# Side-chain requirements for a nanobody against CbiX

The nanobody covers a surface formed by a helix, the loop that follows it and the neighbouring β-strands, where hydrophobic side chains and accessible backbone lie among several arginines. This surface belongs to the cobalamin biosynthesis protein CbiX from unclassified Acidobacteriota.

Target sequence: MRTSRPATRAALLLIGHGSRVGSANRLLRRLARDLNARFPGRVIEACYLEAARPDIPAGIKTCVRRGASRILFVPYFLYLGGHVGRDLPKAAARARARHPDLQIRIAPHLGADPRLVAIVSHRIRRGLRASRWS

Starting nanobody: QVQLVESGGGLVQPRGSLRLSCAASGFISDNTLMSWYRQAPGKEREMVSTIYSGYNYINYSDSVKGRFTISRDNAKNTVYLHMNSLKPEDTAVYYCNANDLDTNPWGQGTQVTVSS

Here is the predicted structure of the unmutated complex.
């Protein structure tokens, strides 16, 4: 039976959808930099579900290489639709198969957070003010 | 702190069937990744099947796909592995695991032996 070592702080694996449009991918990497300032000393990596590197397996491998035995998947999605909802637990299960000592949790995606209502409201107010009719 | 106890192993002939049970001592959330692993003598432990109820996700290794079925009974805090069409290659100690960020308990294992 495996015994756990004293808990190390969990690595944070930010997971974006990925795009062939490089500027779209830079938003996630900017978020990772900002989070490094908020969580000093943590392992924080960004990866992409598709269309950009690193992919999720590579992101996990980097977290493990940097000493993580615990990883929090942080989905940077407004909602989980289609195959995305299956791909996240699939990636977790595959990582567990390769690293049986690895502990994983998938954090909630962004979509239900009430702070998003505030963001959308701000965008609505800005957009309505820009209108030249009515 | 949650304890897992496997049961249901035994000696069976080829093409036979067994049902393994993994009983948890306490609540296991739908966001906990529940898995069956197995380890044959002289081999590394390998994943057999995984269930992640919060995502309606089930997976099987290629070697057992179509023959084994994983299921979970939340009311009983129990995960099952229904094994059909058993082969000598399935002989191993079968372990249950519950994985989350803060916990990774393993059961003591239950022996499955398929005569050759």
């Amino acid at each position: 039976m495996r015994t756990s070592r004293p808990a190390t702080r969990a690595a944070l694996l930010l997971i974006g959808h990925g795009s062939r449009v490089g500027s779209a991918n830079r938003l996630l990497r900017r978020l990772a930099r900002d989070l490094n300032a908020r969580f000093p000393g943590r392992v924080i990596e960004a990866c992409y579900l598709e269309a950009a590197r690193p992919d999720i397996p590579a992101g996990i491998k980097t977290c493990v290489r940097r000493g993580a035995s615990r990883i929090l998947f942080v989905p940077y999605f407004l909602y989980l639709g289609g195959h995305v909802g299956r791909d996240l637990p699939k990636a977790a299960a595959r990582a567990r198969a390769r690293h049986p000592d690895l502990q994983i949790r998938i954090a909630p995606h962004l979509g239900a957070d009430p702070r998003l209502v505030a963001i959308v409201s701000h965008r609505i107010r800005r957009g309505l003010r820009a209108s030249r009719w009515s | 702190q949650v304890q897992l106890v496997e049961s249901g192993g035994g000696l069976v002939q080829p093409r036979g069937s067994l049902r393994l049970s993994c009983a948890a001592s306490g609540f296991i959330s739908d966001n906990t990744l529940m898995s069956w692993y197995r380890q044959a003598p002289g081999k590394e432990r390998e994943m057999v099947s995984t269930i992640y109820s919060g995502y309606n996700y089930i997976n099987y290794s290629d070697s057992v796909k179509g023959r084994f079925t994983i299921s979970r009974d939340n009311a009983k805090n129990t995960v099952y592995l229904h094994m059909n069409s058993l082969k000598p290659e399935d002989t191993a100690v079968y372990y249950c695991n519950a994985n989350d960020l803060d916990t990774n308990p393993w059961g003591q294992g239950t022996q499955v032996t398929v005569s050759s």

All structures and effects on binding are computational predictions rather than measurements. Residues are numbered sequentially along each chain, not by an antibody scheme. Each variant is made from, and compared with, the best design so far, called the template.

## 1. N99L, D102T and N104G

This variant is predicted to bind far less tightly than the starting template. In the binder's CDR3, N99 hydrogen-bonds to the backbone of target L102 and I104, D102 forms salt bridges with target R70 and R105, and N104 hydrogen-bonds to target R96 and the P100 backbone. The variant cannot be placed reliably, and the three effects cannot be separated.

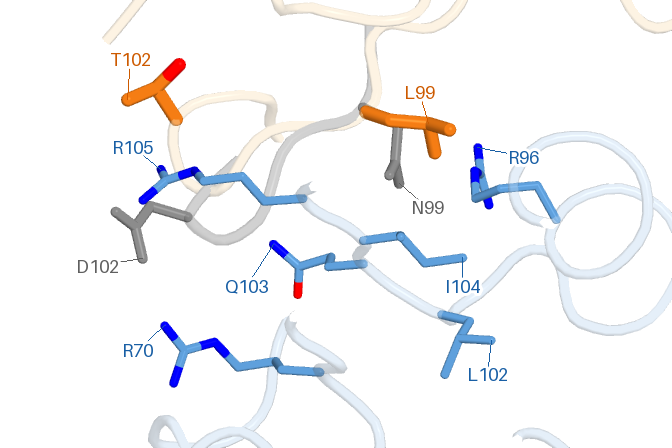
N99L and D102T on the template's pose, with old side chains gray, new ones orange and target residues, including R70, R96 and R105, blue. Each close-up shows one of several predicted models, with close polar atoms joined by dashes; some don't hold up in repeat predictions, and the text doesn't count them.

## 2. Y55W

Placed in the template, Y55W shifts predicted binding favorably. The CDR2 tyrosine lies against target G85, P89 and I106; tryptophan keeps these partners and also reaches L80 and L88. The larger ring probably buries more of this hydrophobic patch. Y55W is carried forward.

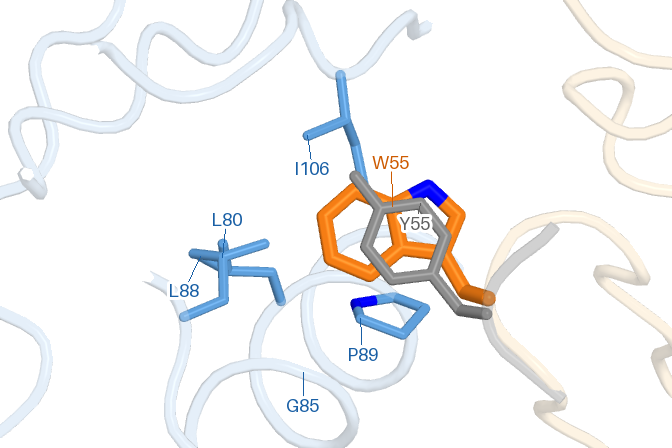
Y55W beside target L80, G85, L88, P89 and I106.

## 3. Y57M, D100E and D102S

For these substitutions, predicted binding is sharply down. Binder Y57 rests on target P89 and K90, while both aspartates pair with target arginines. No dependable complex emerges. Lost charge at binder position 102 is a plausible cause, but either other change could contribute.

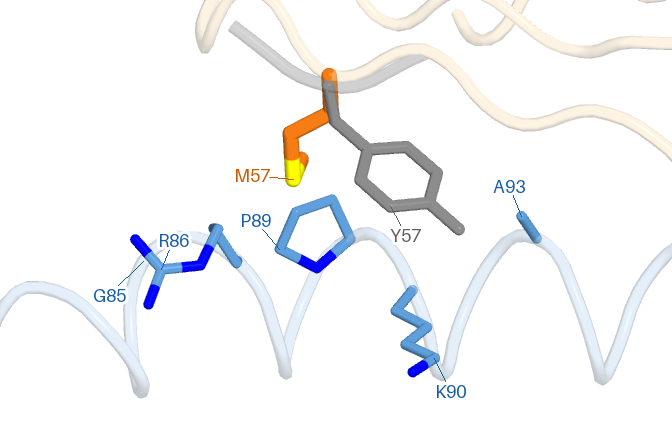
Y57M on the template's pose, near target P89, K90 and A93.

## 4. N99I

If N99I is applied, binding is expected to fall steeply. Isoleucine lacks the amide through which binder N99 bonds to the backbone of target L102 and I104. The variant has no convincing placement, which suggests that hydrophobic bulk cannot replace those bonds.

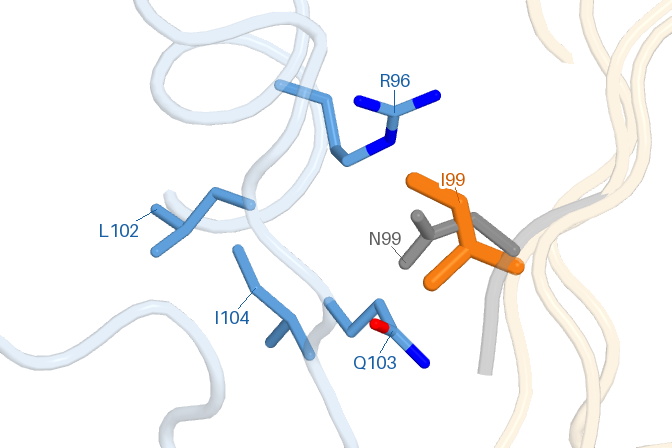
N99I on the template's pose, with target R96, L102, Q103 and I104.

## 5. N104S

The N104S variant is modelled as binding much more weakly than the template. Binder N104 links target R96 to the P100 backbone and lies against Q103. Serine is also polar but may be too short to span these partners; the variant's binding geometry remains unresolved.

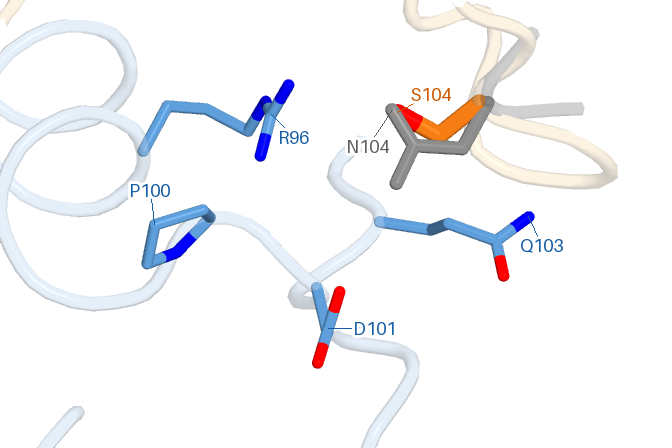
N104S on the template's pose, with target R96, P100 and Q103.

## 6. D102L

Introducing D102L causes a large unfavorable shift in predicted binding. Leucine removes the carboxylate that pairs with target R70 and R105, and no reliable pose remains. This basic patch on the strands appears to need an opposing charge.

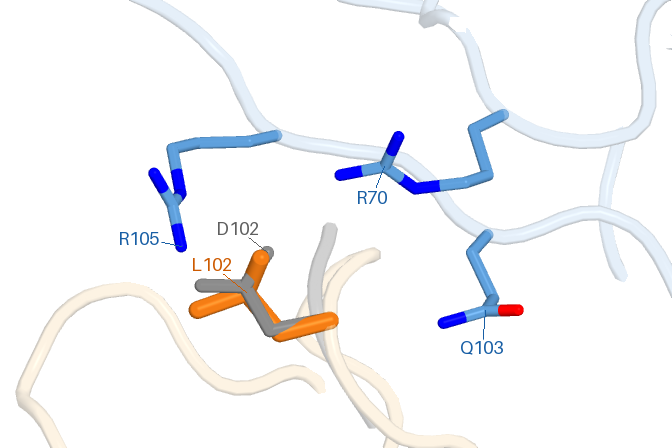
D102L on the template's pose, with target R70, Q103 and R105.

## 7. Y52L, D100Y and N104T

Here the prediction is a steep drop in binding. The substitutions replace a ring lying on target P89 and I106, an acid paired with target R105, and the asparagine that did not tolerate serine. The last two are plausible liabilities, but their shares are unknown and the complex is uncertain.

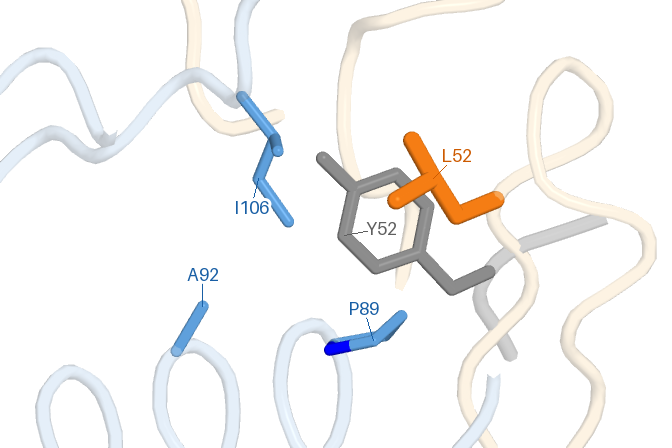
Y52L near target P89, A92 and I106.

## 8. D100L

With D100L alone, binding is expected to decline greatly. Binder D100 meets target Q103 through a backbone hydrogen bond and R105 through a salt bridge. Leucine could in principle keep the former, so lost charge is the likelier explanation, although no trustworthy pose confirms it.

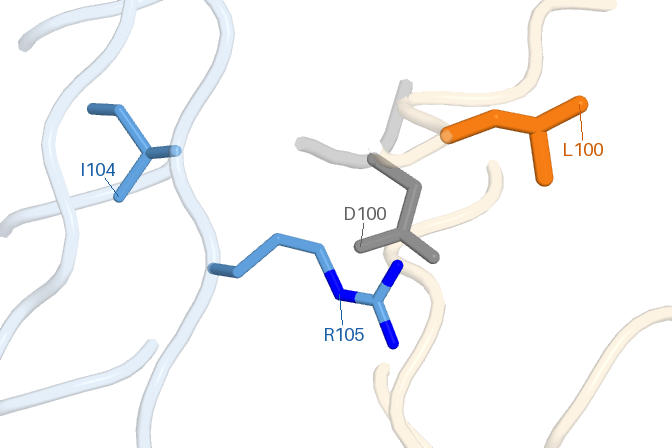
D100L beside target I104 and R105.

## 9. L33W

The L33W variant is predicted to bind more tightly than the template. In CDR1, leucine touches only target A92 and A93. Tryptophan extends along the helix to P89 and R96 and hydrogen-bonds to the target I104 backbone, so both its broad ring and its NH group appear useful.

Binder S35 and M47 also gain contact with target R96, and binder Y52 bonds to the target I106 backbone. In exchange, binder Y52, L101 and N104 lose contacts with target P89, I71 and R96, respectively. L33W joins the template.

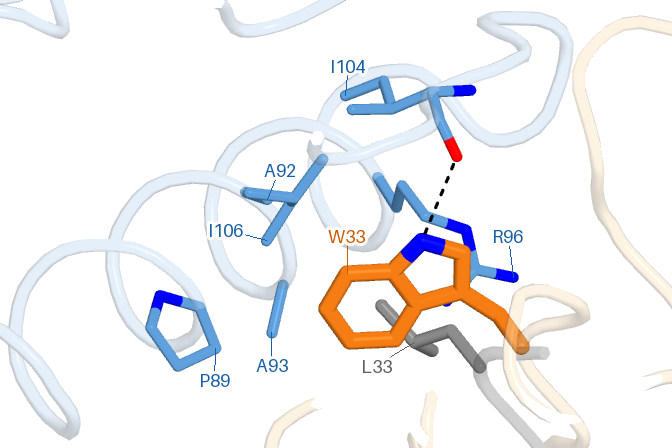
L33W among target P89, A92, A93, R96 and I104.

## 10. Y52L, G54A and Y57F

Together, these CDR2 substitutions move computed binding in a favorable direction. Binder F57 keeps target P89, K90 and A93 but leaves R86. Binder L52 gives up the bond to target I106 and only grazes the surface, while position 54 makes no lasting contact before or after.

Elsewhere, binder N99 gains a hydrogen bond to target R96, and binder L101 trades target I104 for I71. These contacts do not clearly explain the gain. All three substitutions are retained.

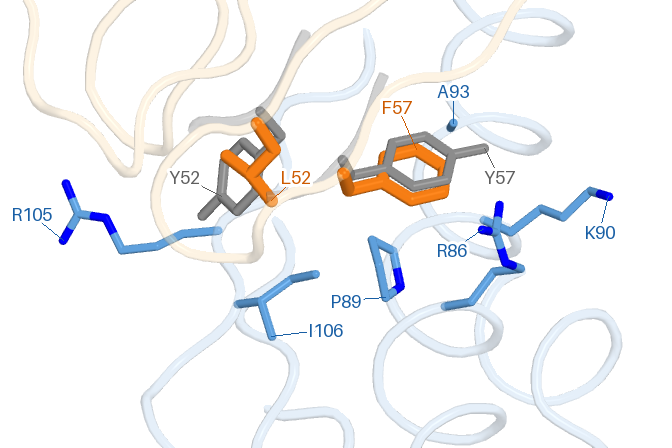
Y57F and Y52L with target R86, P89, K90, A93 and I106.

## 11. N31L, F57H and N97Q

For this combination, predicted binding is far lower. In the binder, N31L removes an amide bonded to the target I106 backbone, F57H makes the ring facing the helix more polar, and N97Q lengthens a partner of target R96. Any of these could explain why the variant lacks a credible placement.

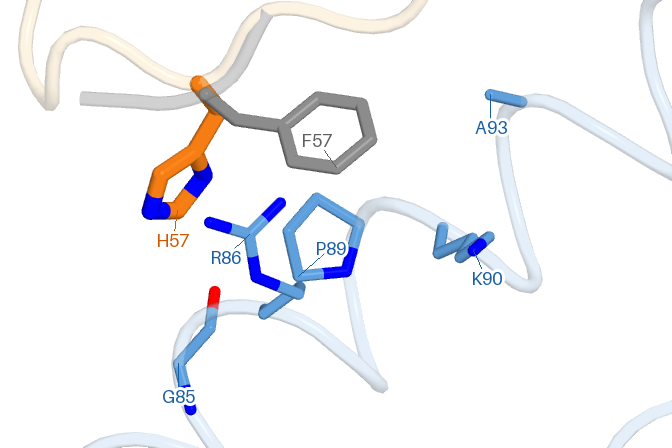
F57H on the template's pose, near target P89, K90 and A93.

## 12. D100F, L101V and N104D

If these substitutions are made, binding is expected to drop sharply. They remove a salt bridge to target R105, shorten a leucine nestled among target A10, R70, I71, L72 and R105, and replace an amide bonded to the target P100 backbone with an acid. The pose is undetermined, and no single cause is isolated.

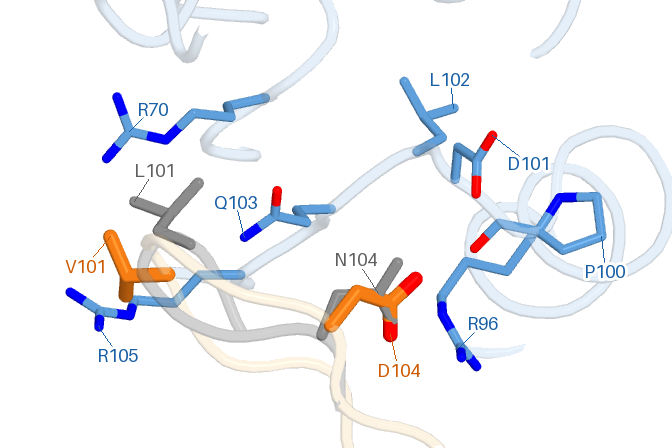
L101V and N104D on the template's pose, with target R70, P100, Q103 and R105.

## 13. N31Y

The N31Y variant has a much weaker predicted affinity than the template. Tyrosine lies against target R105 instead of bonding to the I106 backbone. Binder D102 also loses its salt bridge to target R105, and binder N99 its hydrogen bond to target R96. The ring seems to disturb polar contacts worth more than its added packing.

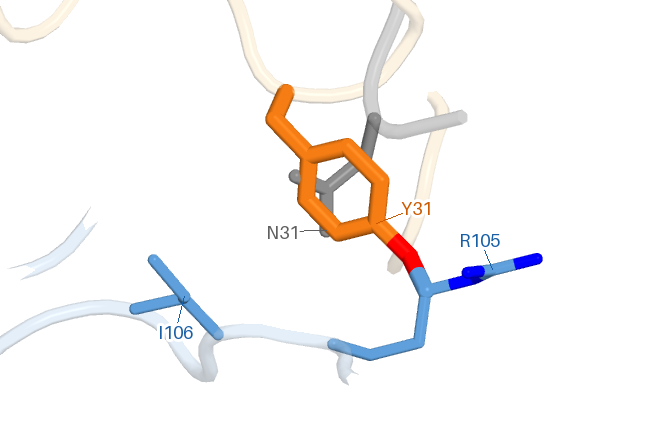
N31Y beside target R105 and I106.

## 14. S35A, T50N and L101I

In the template, these substitutions shift modelled binding unfavorably. Binder A35 loses serine's hydrogen bond to target R96, and position 50 remains marginal. Binder I101 keeps leucine's packing partners and the backbone bond to target R70, but not that to Q103. Binder Y37, M47 and N99 also lose packing contacts, so several small losses may be accumulating.

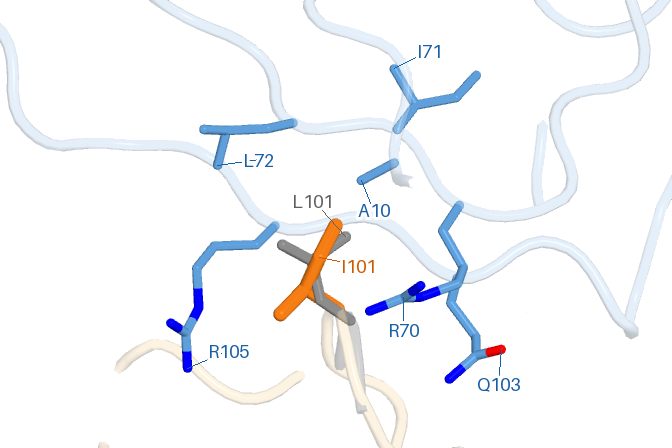
L101I among target A10, R70, I71, L72, Q103 and R105.

## 15. N99T, D102A and N104Q

The predicted result is a large fall in binding. Two binder amides that bond to target backbone are replaced or lengthened, and a salt bridge to target R105 is removed. No reliable complex forms in the prediction, consistent with the earlier single substitutions at these positions.

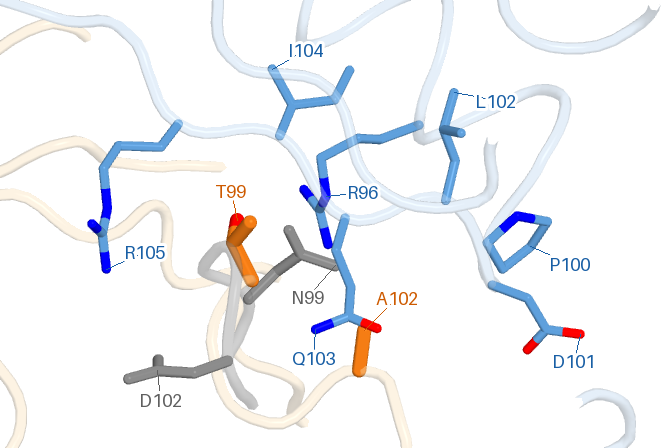
N99T and D102A on the template's pose, with target R70, R96, L102, I104 and R105.

## What this surface asks of a binder

The best design carries L33W, Y52L, G54A, Y55W and Y57F. Its interface is modelled with confidence, and its predicted binding is far better than that of the starting nanobody.

Final sequence: QVQLVESGGGLVQPRGSLRLSCAASGFISDNTWMSWYRQAPGKEREMVSTILSAWNFINYSDSVKGRFTISRDNAKNTVYLHMNSLKPEDTAVYYCNANDLDTNPWGQGTQVTVSS

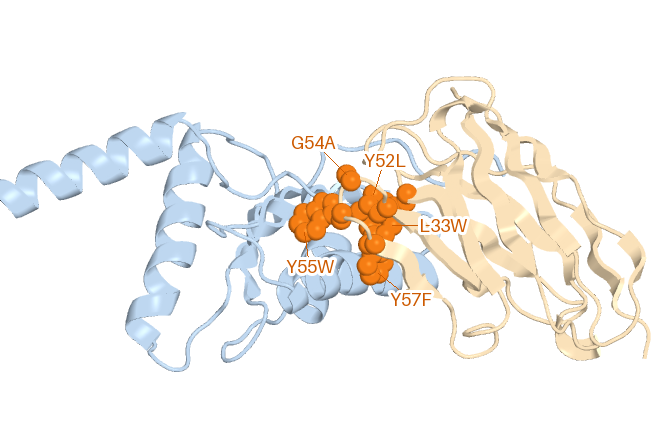
The final complex, with the target pale blue, the binder pale orange and side chains that differ from the start as orange spheres.

Along the target helix, the predictions favor large aromatic side chains. Tryptophans at binder positions 33 and 55 each help individually, whereas F57 is supported only together with L52 and A54.

Along the target's loop and strands, they favor precise polar partners: asparagines at binder positions 31, 99 and 104 to bond with backbone, and aspartates at 100 and 102 to meet target R105. Binder S35 and N97 engage target R96, and binder L101 packs against the strands; keeping them is prudent, although none is tested alone.

The predictions argue against replacing the asparagines at 31 and 99, or either aspartate, with hydrophobic bulk, and against even the modest shortening of binder N104 to serine.